# Pairing charges and covering hydrophobic side chains on a DUF433 protein

The site on this bacterial DUF433 domain-containing protein posed a mixed chemical problem. Leucine, isoleucine and methionine side chains lay among lysines, arginines and glutamates, so a binder had to cover nonpolar surface while accommodating charges of both signs.

Target sequence: MNAEQTSIQQISTEYIAIDPDFCGGKPRIIGTIMPVATIAKMYLEMGESLEEIASEYNLSKAAVYAAMAYYYDHREEIDRHTAESAAFVEEMKRNSPPSPLESRLRAIRGE

Starting binder, a three-helix miniprotein of 65 residues: SAETEEHGRNLIKESKRLYKARFGEDASEEILEAIREEFREATKGVPASLAQQLVLSDVRRFLAN

Predicted complex (target, then binder):
Amino acid sequence: MNAEQTSIQQISTEYIAIDPDFCGGKPRIIGTIMPVATIAKMYLEMGESLEEIASEYNLSKAAVYAAMAYYYDHREEIDRHTAESAAFVEEMKRNSPPSPLESRLRAIRGE
Amino acid sequence: SAETEEHGRNLIKESKRLYKARFGEDASEEILEAIREEFREATKGVPASLAQQLVLSDVRRFLAN
Repeated sequence: MNAEQTSIQQISTEYIAIDPDFCGGKPRIIGTIMPVATIAKMYLEMGESLEEIASEYNLSKAAVYAAMAYYYDHREEIDRHTAESAAFVEEMKRNSPPSPLESRLRAIRGE
Repeated sequence: SAETEEHGRNLIKESKRLYKARFGEDASEEILEAIREEFREATKGVPASLAQQLVLSDVRRFLAN
């Protein structure tokens, strides 16, 4: 047996990237700014099908499925980072004047 | 920039989905333009990725009430 000719190659996914200098290092679908965590939220919390997500964001099914596979392999880390990001946003809002957007949207709806 | 524009488009797509889920109808162009304007204003002071999160938080607060 020739071990050099039968070596197993581990391949990386071509769909998911991490860039430490981009979007806080969040895993994302390569070629986009779409975080894995956002795909997971739409599918698991909002009840959207993965096909609907792919169509809406012009993503391949393969990329969306890869995002979910990556999410399940890294769930605790991703969920922790999501919670930290949400807390940071709330801290910034606590230290800032209220945004007029909420009242503006109510006015547009006649509320 | 192309990155900023992509963040804005994704904000609008997500806002459309959330609005329709809440009210059962499509958001009017006036609603969407208000969200776009708030995003553009936010990007004057923070990176586009953070601006997207901040404006989306405002949209979610509107939809929760």

Binder helix 1 ran past the target's Ile33, Met46 and Tyr57. Helix 2 lay against the target's C-terminal helix, which carried Leu101, Leu105 and Ile108, and helix 3 reached from the target's Phe88 to its Arg109. In each round, replacements were made in the best design so far, called the parent, and the variant was compared with it. All structures and binding changes came from a model's predictions of each complex, and none was measured.

## Helices 2 and 3 at the target's C-terminal end

Round 1 put methionine in place of Ala34, tyrosine in place of Ile35 and glutamine in place of Glu37, and predicted binding was greatly reduced. In the parent, Ala34 and Glu37 had met the target's Arg104, by packing and by a salt bridge respectively, while Ile35 rested on its Leu105. The variant could not be placed reliably on the target. Crowding and the loss of a charge were both plausible causes.

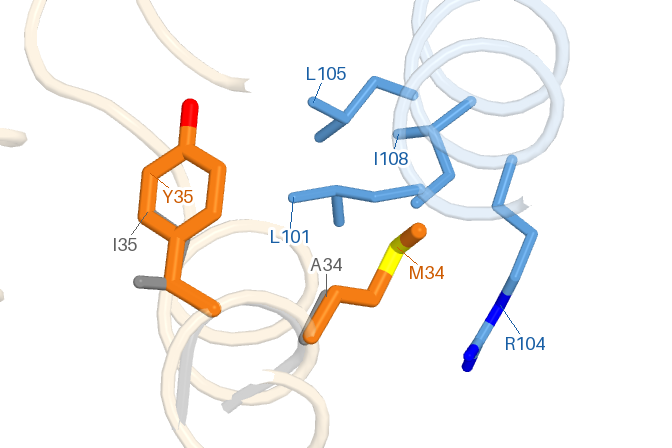
Methionine in place of Ala34 and tyrosine in place of Ile35 near the target's Leu101, Arg104, Leu105 and Ile108, with old side chains gray, new ones orange and target residues blue. Here and below, any dashes link polar atoms that lie close in one sampled model; the description keeps to bonds found in a majority of the models.

With methionine in place of Ile31, proline in place of Asp58 and valine in place of Phe62, round 2 underperformed severely in silico. Again no dependable binding geometry emerged. Ile31 had covered the target's Leu105 and Ile108; Asp58 had paired with its Lys93 and hydrogen-bonded to its Ser99; and Phe62 had packed against its Glu102, Leu105, Arg106 and Arg109. Proline tends to break helices and valine has little of phenylalanine's reach, but no single replacement could be blamed.

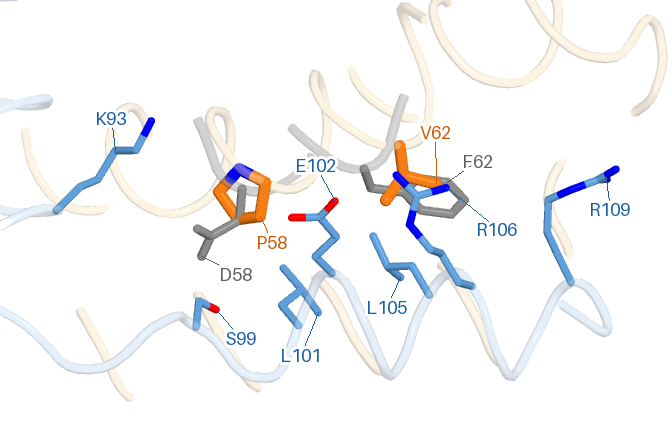
Proline in place of Asp58 and valine in place of Phe62, with the target's Lys93, Ser99, Leu105 and Arg109.

## The charged surface of helix 3

Glutamate in place of Arg60, in round 3, improved predicted binding. The arginine had stood near the target's Lys41, positive against positive, whereas the glutamate formed a salt bridge with it. Turning repulsion into attraction probably explained the gain, which also brought a hydrogen bond from the binder's Ser57 to the target's Lys93. This variant became the parent.

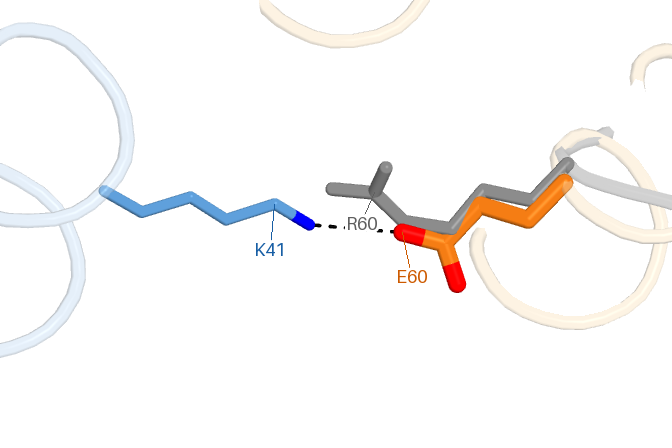
Glutamate in place of Arg60, with the target's Lys41.

Round 4 introduced serine in place of Arg61, and the calculation favored it. This arginine had been close to another positive group, the target's Lys93. Serine only grazed the target's Glu102, so the benefit seemed to come from removing a like charge, without need of a substantial new contact. Ser61 was carried forward with Glu60.

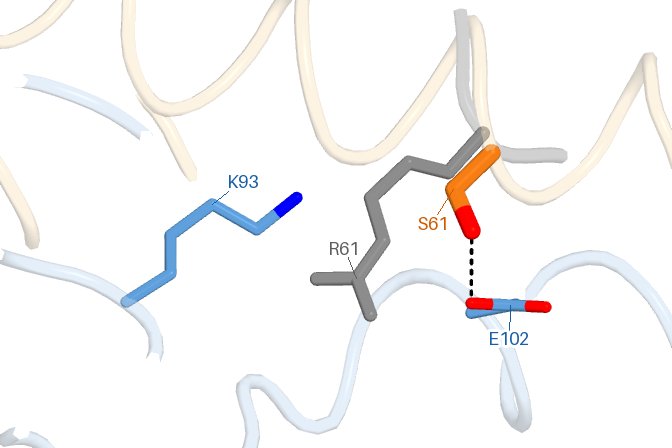
Serine in place of Arg61, with the target's Lys93 and Glu102.

## Packing and peripheral positions across the three helices

In round 5, arginine in place of Ala21 left predicted binding essentially unchanged. The alanine, on helix 1, had no lasting contact with the target, and the longer arginine reached its Met46. That extra packing brought no evident advantage, and the parent was retained.

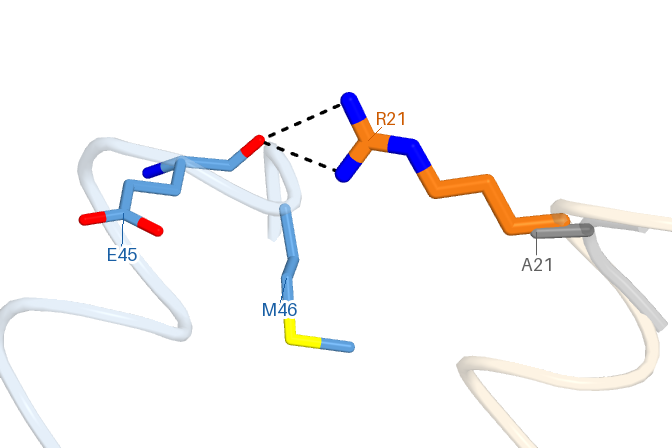
Arginine in place of Ala21, with the target's Glu45 and Met46.

Phenylalanine in place of Ile31 was predicted to weaken binding in round 6. Isoleucine had touched both Leu105 and Ile108 of the target, but the ring kept only Leu105, and the binder's Ile35 lost its hold on the target's Leu101. Shape therefore appeared to matter as well as hydrophobicity on this part of helix 2. Ile31 stayed.

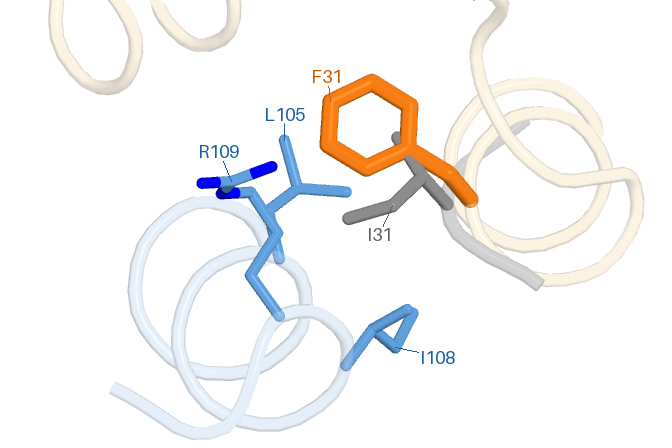
Phenylalanine in place of Ile31, with the target's Leu105, Ile108 and Arg109.

The calculation was indifferent to glutamine in place of Glu38 in round 7. The amide preserved packing on the target's Leu101 but gave up the hydrogen bond to its Ser99, while a salt bridge appeared between the binder's Glu14 and the target's Lys41. The hydrogen bond was either dispensable or compensated, and the replacement was not adopted.

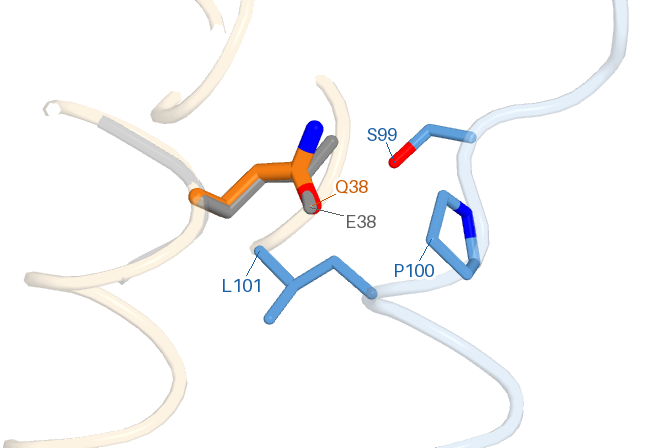
Glutamine in place of Glu38, with the target's Ser99, Pro100 and Leu101.

Round 8, with arginine in place of Lys16, performed about as well as the parent in silico. Neither side chain engaged the target consistently, and the helix 1 position kept its charge, so little effect was to be expected. The parent stood.

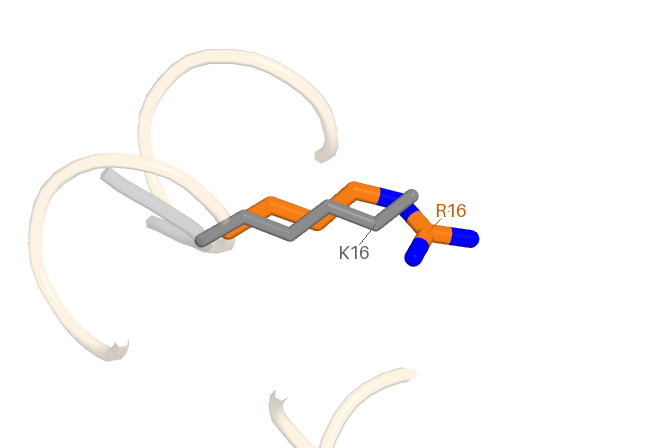
Arginine in place of Lys16, with no target residue near enough to be drawn.

Predicted binding was reduced in round 9 by leucine in place of Ser49. Serine, on helix 3, had only brushed Cys23 in a target loop, and leucine packed against it. Far away, the binder's Ala34 lost contact with the target's Arg104, but that had also happened without penalty in round 8. The contacts did not explain the decline, and serine was kept.

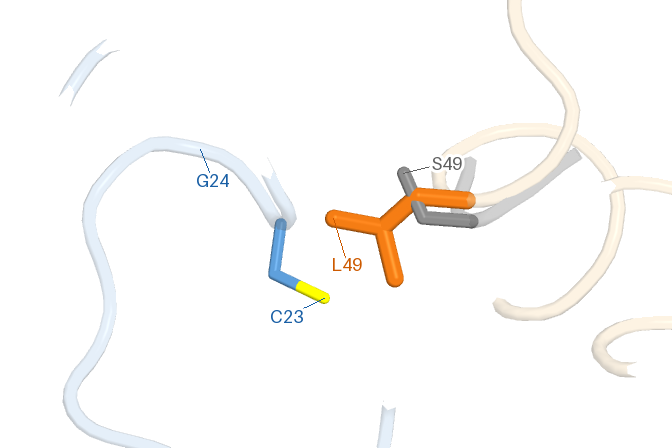
Leucine in place of Ser49, with the target's Cys23 and Gly24.

Valine in place of Ile35 made no appreciable difference to predicted binding in round 10. Shorter by one carbon, it scarcely reached the target's Leu101, against which isoleucine had packed. The position evidently tolerated a smaller branched side chain, although the parent kept its isoleucine.

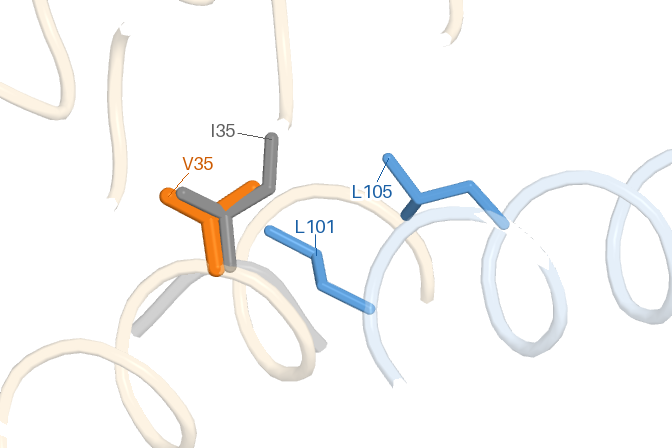
Valine in place of Ile35, with the target's Leu101 and Leu105.

## Binder position 53 and accompanying sites

Round 11 combined leucine in place of Glu14, proline in place of Ala27 and glutamate in place of Gln53, and the calculation disfavored the set. Leu14 packed on the target's Thr38 and Met42, where glutamate had made only glancing contacts, and loop position 27 remained clear of the target. Glu53 exchanged packing on the target's Val89 for a salt bridge with its Lys26. The binder's Asn10 also left the target's Tyr57. The new contacts apparently did not repay the losses, and the set was dropped.

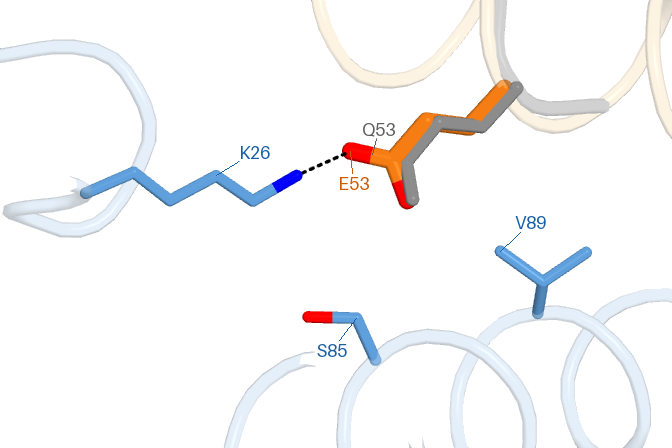
Glutamate in place of Gln53, with the target's Lys26, Ser85 and Val89.

Alanine in place of Glu30, glutamine in place of Glu38 and lysine in place of Gln53 together underperformed in silico in round 12. Ala30 still touched the target's Ile108, and Gln38 again lacked the bond to its Ser99. Lys53 kept the target's Val89 and hydrogen-bonded to its Ser85, but brought a positive charge near its Lys26. Since Gln38 alone had been neutral, suspicion fell on that repulsion or on the loss of Glu30. The parent was unaltered.

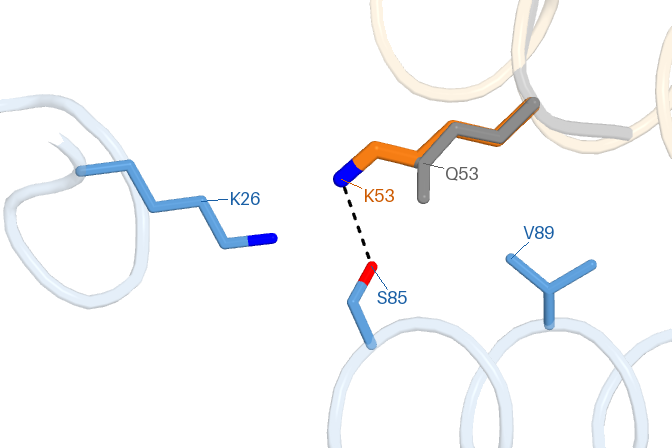
Lysine in place of Gln53, with the target's Lys26, Ser85 and Val89.

## Helix 1 and the contacts around the target's Arg109

Tyrosine in place of His7, methionine in place of Arg17 and arginine in place of Ala21 were predicted to strengthen binding in round 13. Tyr7 packed on the target's Ile33, as histidine had, and Arg21 again reached its Met46. Met17 surrendered arginine's salt bridges to the target's Glu48 and Glu56, but lay across both residues along with Met42, Met46 and Tyr57. The binder's Glu14 also paired with the target's Lys41. A flexible nonpolar side chain plausibly suited this methionine-rich patch, though its contribution was never isolated. All three replacements entered the parent.

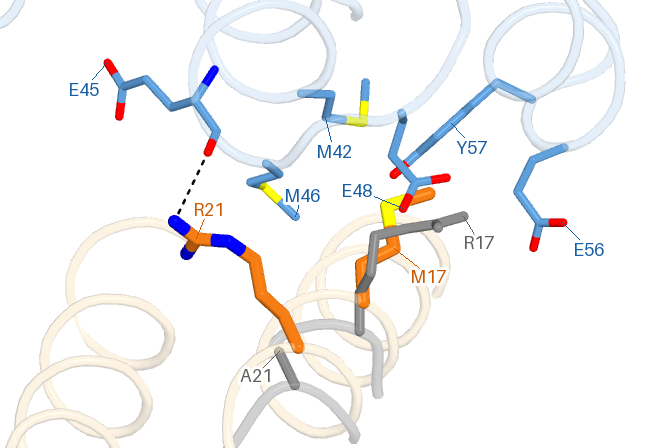
Methionine in place of Arg17 and arginine in place of Ala21, with the target's Met42, Met46, Glu48, Glu56 and Tyr57.

In round 14, arginine in place of Glu25, aspartate in place of Ile31 and tryptophan in place of Phe62 reduced predicted binding. The charge reversal at loop position 25 removed a salt bridge with the target's Arg109, from which the binder's Tyr19 also disengaged. Asp31 paired with the target's Arg104 but abandoned its Leu105 and Ile108. Trp62 retained the target's Leu105 and Arg106 and made a backbone hydrogen bond to Arg109, yet lost phenylalanine's packing on Glu102 and Arg109. The new polar contacts seemed a poor exchange, and none of these replacements was kept.

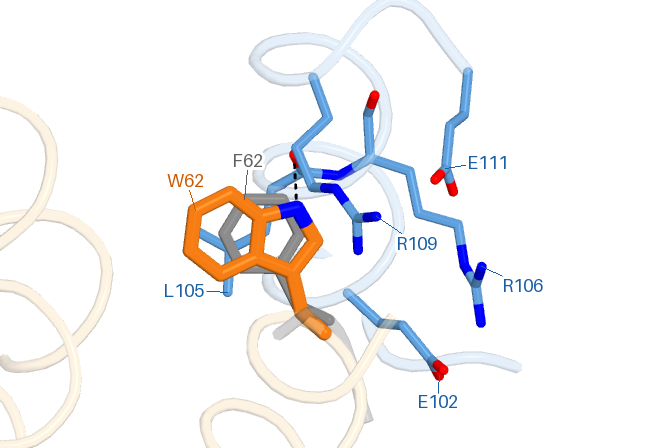
Tryptophan in place of Phe62, with the target's Glu102, Leu105, Arg106 and Arg109.

The calculation strongly disfavored tyrosine in place of Lys13 in round 15. Lysine had packed on the target's Glu56 and Tyr57 and donated a hydrogen bond to the Glu56 backbone. Tyrosine kept the packing and added the target's Met42, but lost that bond. The binder's Glu14 also parted from the target's Lys41, and Met17 from its Tyr57, suggesting that the bulky ring disturbed its neighbors. Lys13 was retained.

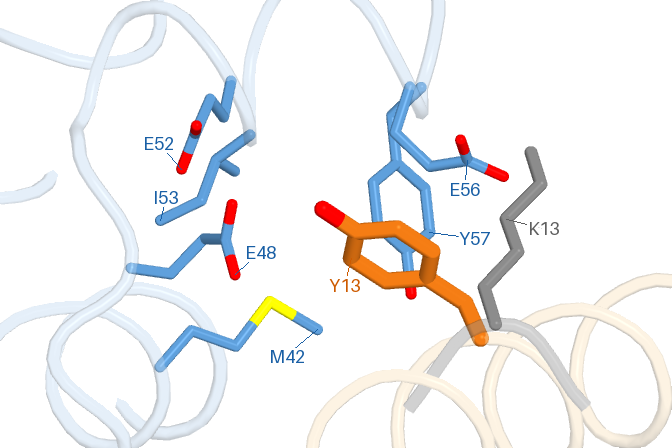
Tyrosine in place of Lys13, with the target's Met42, Glu56 and Tyr57.

Round 16 placed glutamine in place of Asn10, valine in place of Gln53 and tryptophan in place of Leu56, and predicted binding fell sharply. Packing on the target's Tyr57 and Val89 dwindled to marginal contact at binder positions 10 and 53, respectively. Trp56, like leucine, hardly touched the target's Lys41. The binder's Lys13 lost its hydrogen bond to the target backbone and Met17 again left the target's Tyr57. This loosening could not be assigned to one replacement, and the variant was discarded.

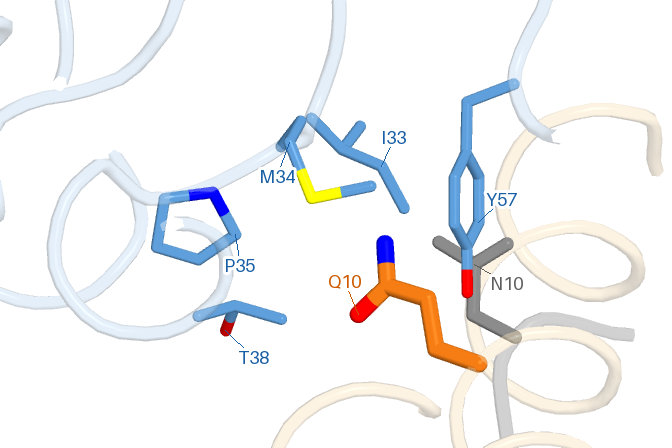
Glutamine in place of Asn10, with the target's Ile33, Met34, Pro35 and Tyr57.

Asparagine in place of Glu14, in round 17, was predicted to weaken binding greatly. The shorter, neutral side chain hydrogen-bonded to the target's Tyr57 but gave up the salt bridge with its Lys41 and the packing on its Met46. The binder's Asn10 shifted from the target's Tyr57 to Ile33, and Lys13 let go of the target's Glu56. Glutamate's length and charge probably helped hold helix 1 in position, and the parent prevailed.

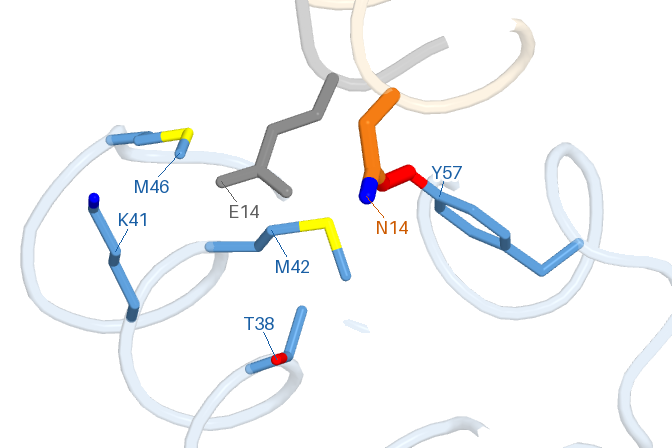
Asparagine in place of Glu14, with the target's Lys41, Met46 and Tyr57.

## The interface as a whole

The best design was that of round 13, carrying Tyr7, Met17, Arg21, Glu60 and Ser61. It far outperformed the starting binder in silico, and its interface was modelled with confidence.

Its sequence: SAETEEYGRNLIKESKMLYKRRFGEDASEEILEAIREEFREATKGVPASLAQQLVLSDVESFLAN

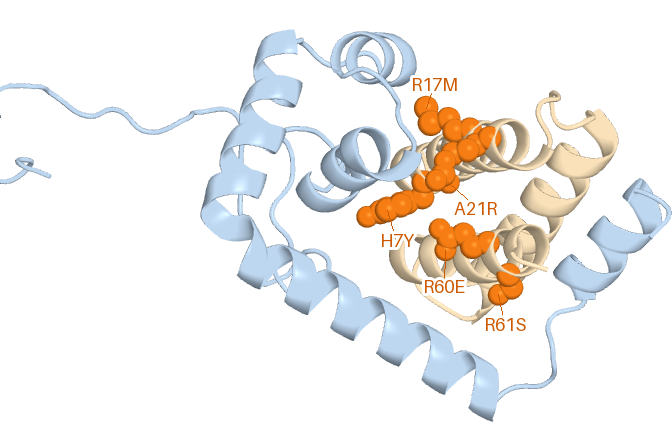
The whole final complex, with the target pale blue, the binder pale orange and side chains that differ from the start as orange spheres.

On binder helix 1, the predictions favored lysine at 13, reaching the target's Glu56 backbone, and glutamate at 14, facing its Lys41. Methionine at 17 covered the target's Met42, Met46 and Tyr57, though it was tested only alongside Tyr7 and Arg21. On helix 3, they favored an acid at 60 and a small neutral residue at 61, relieving repulsion from the target's Lys41 and Lys93.

At the target's C-terminal helix, the calculation preferred a branched aliphatic isoleucine at binder position 31, spanning Leu105 and Ile108. The case for keeping the binder's Phe62, neutral Gln53 and the acids Glu25, Glu37 and Asp58 rested only on combined replacements, while positions 16, 35 and 38 accepted conservative changes. The predictions argued against arginine beside the target's lysines, aromatic rings at binder positions 13 and 31, leucine at 49, and new contacts gained at the expense of the arrangement around the target's Glu56 and Tyr57.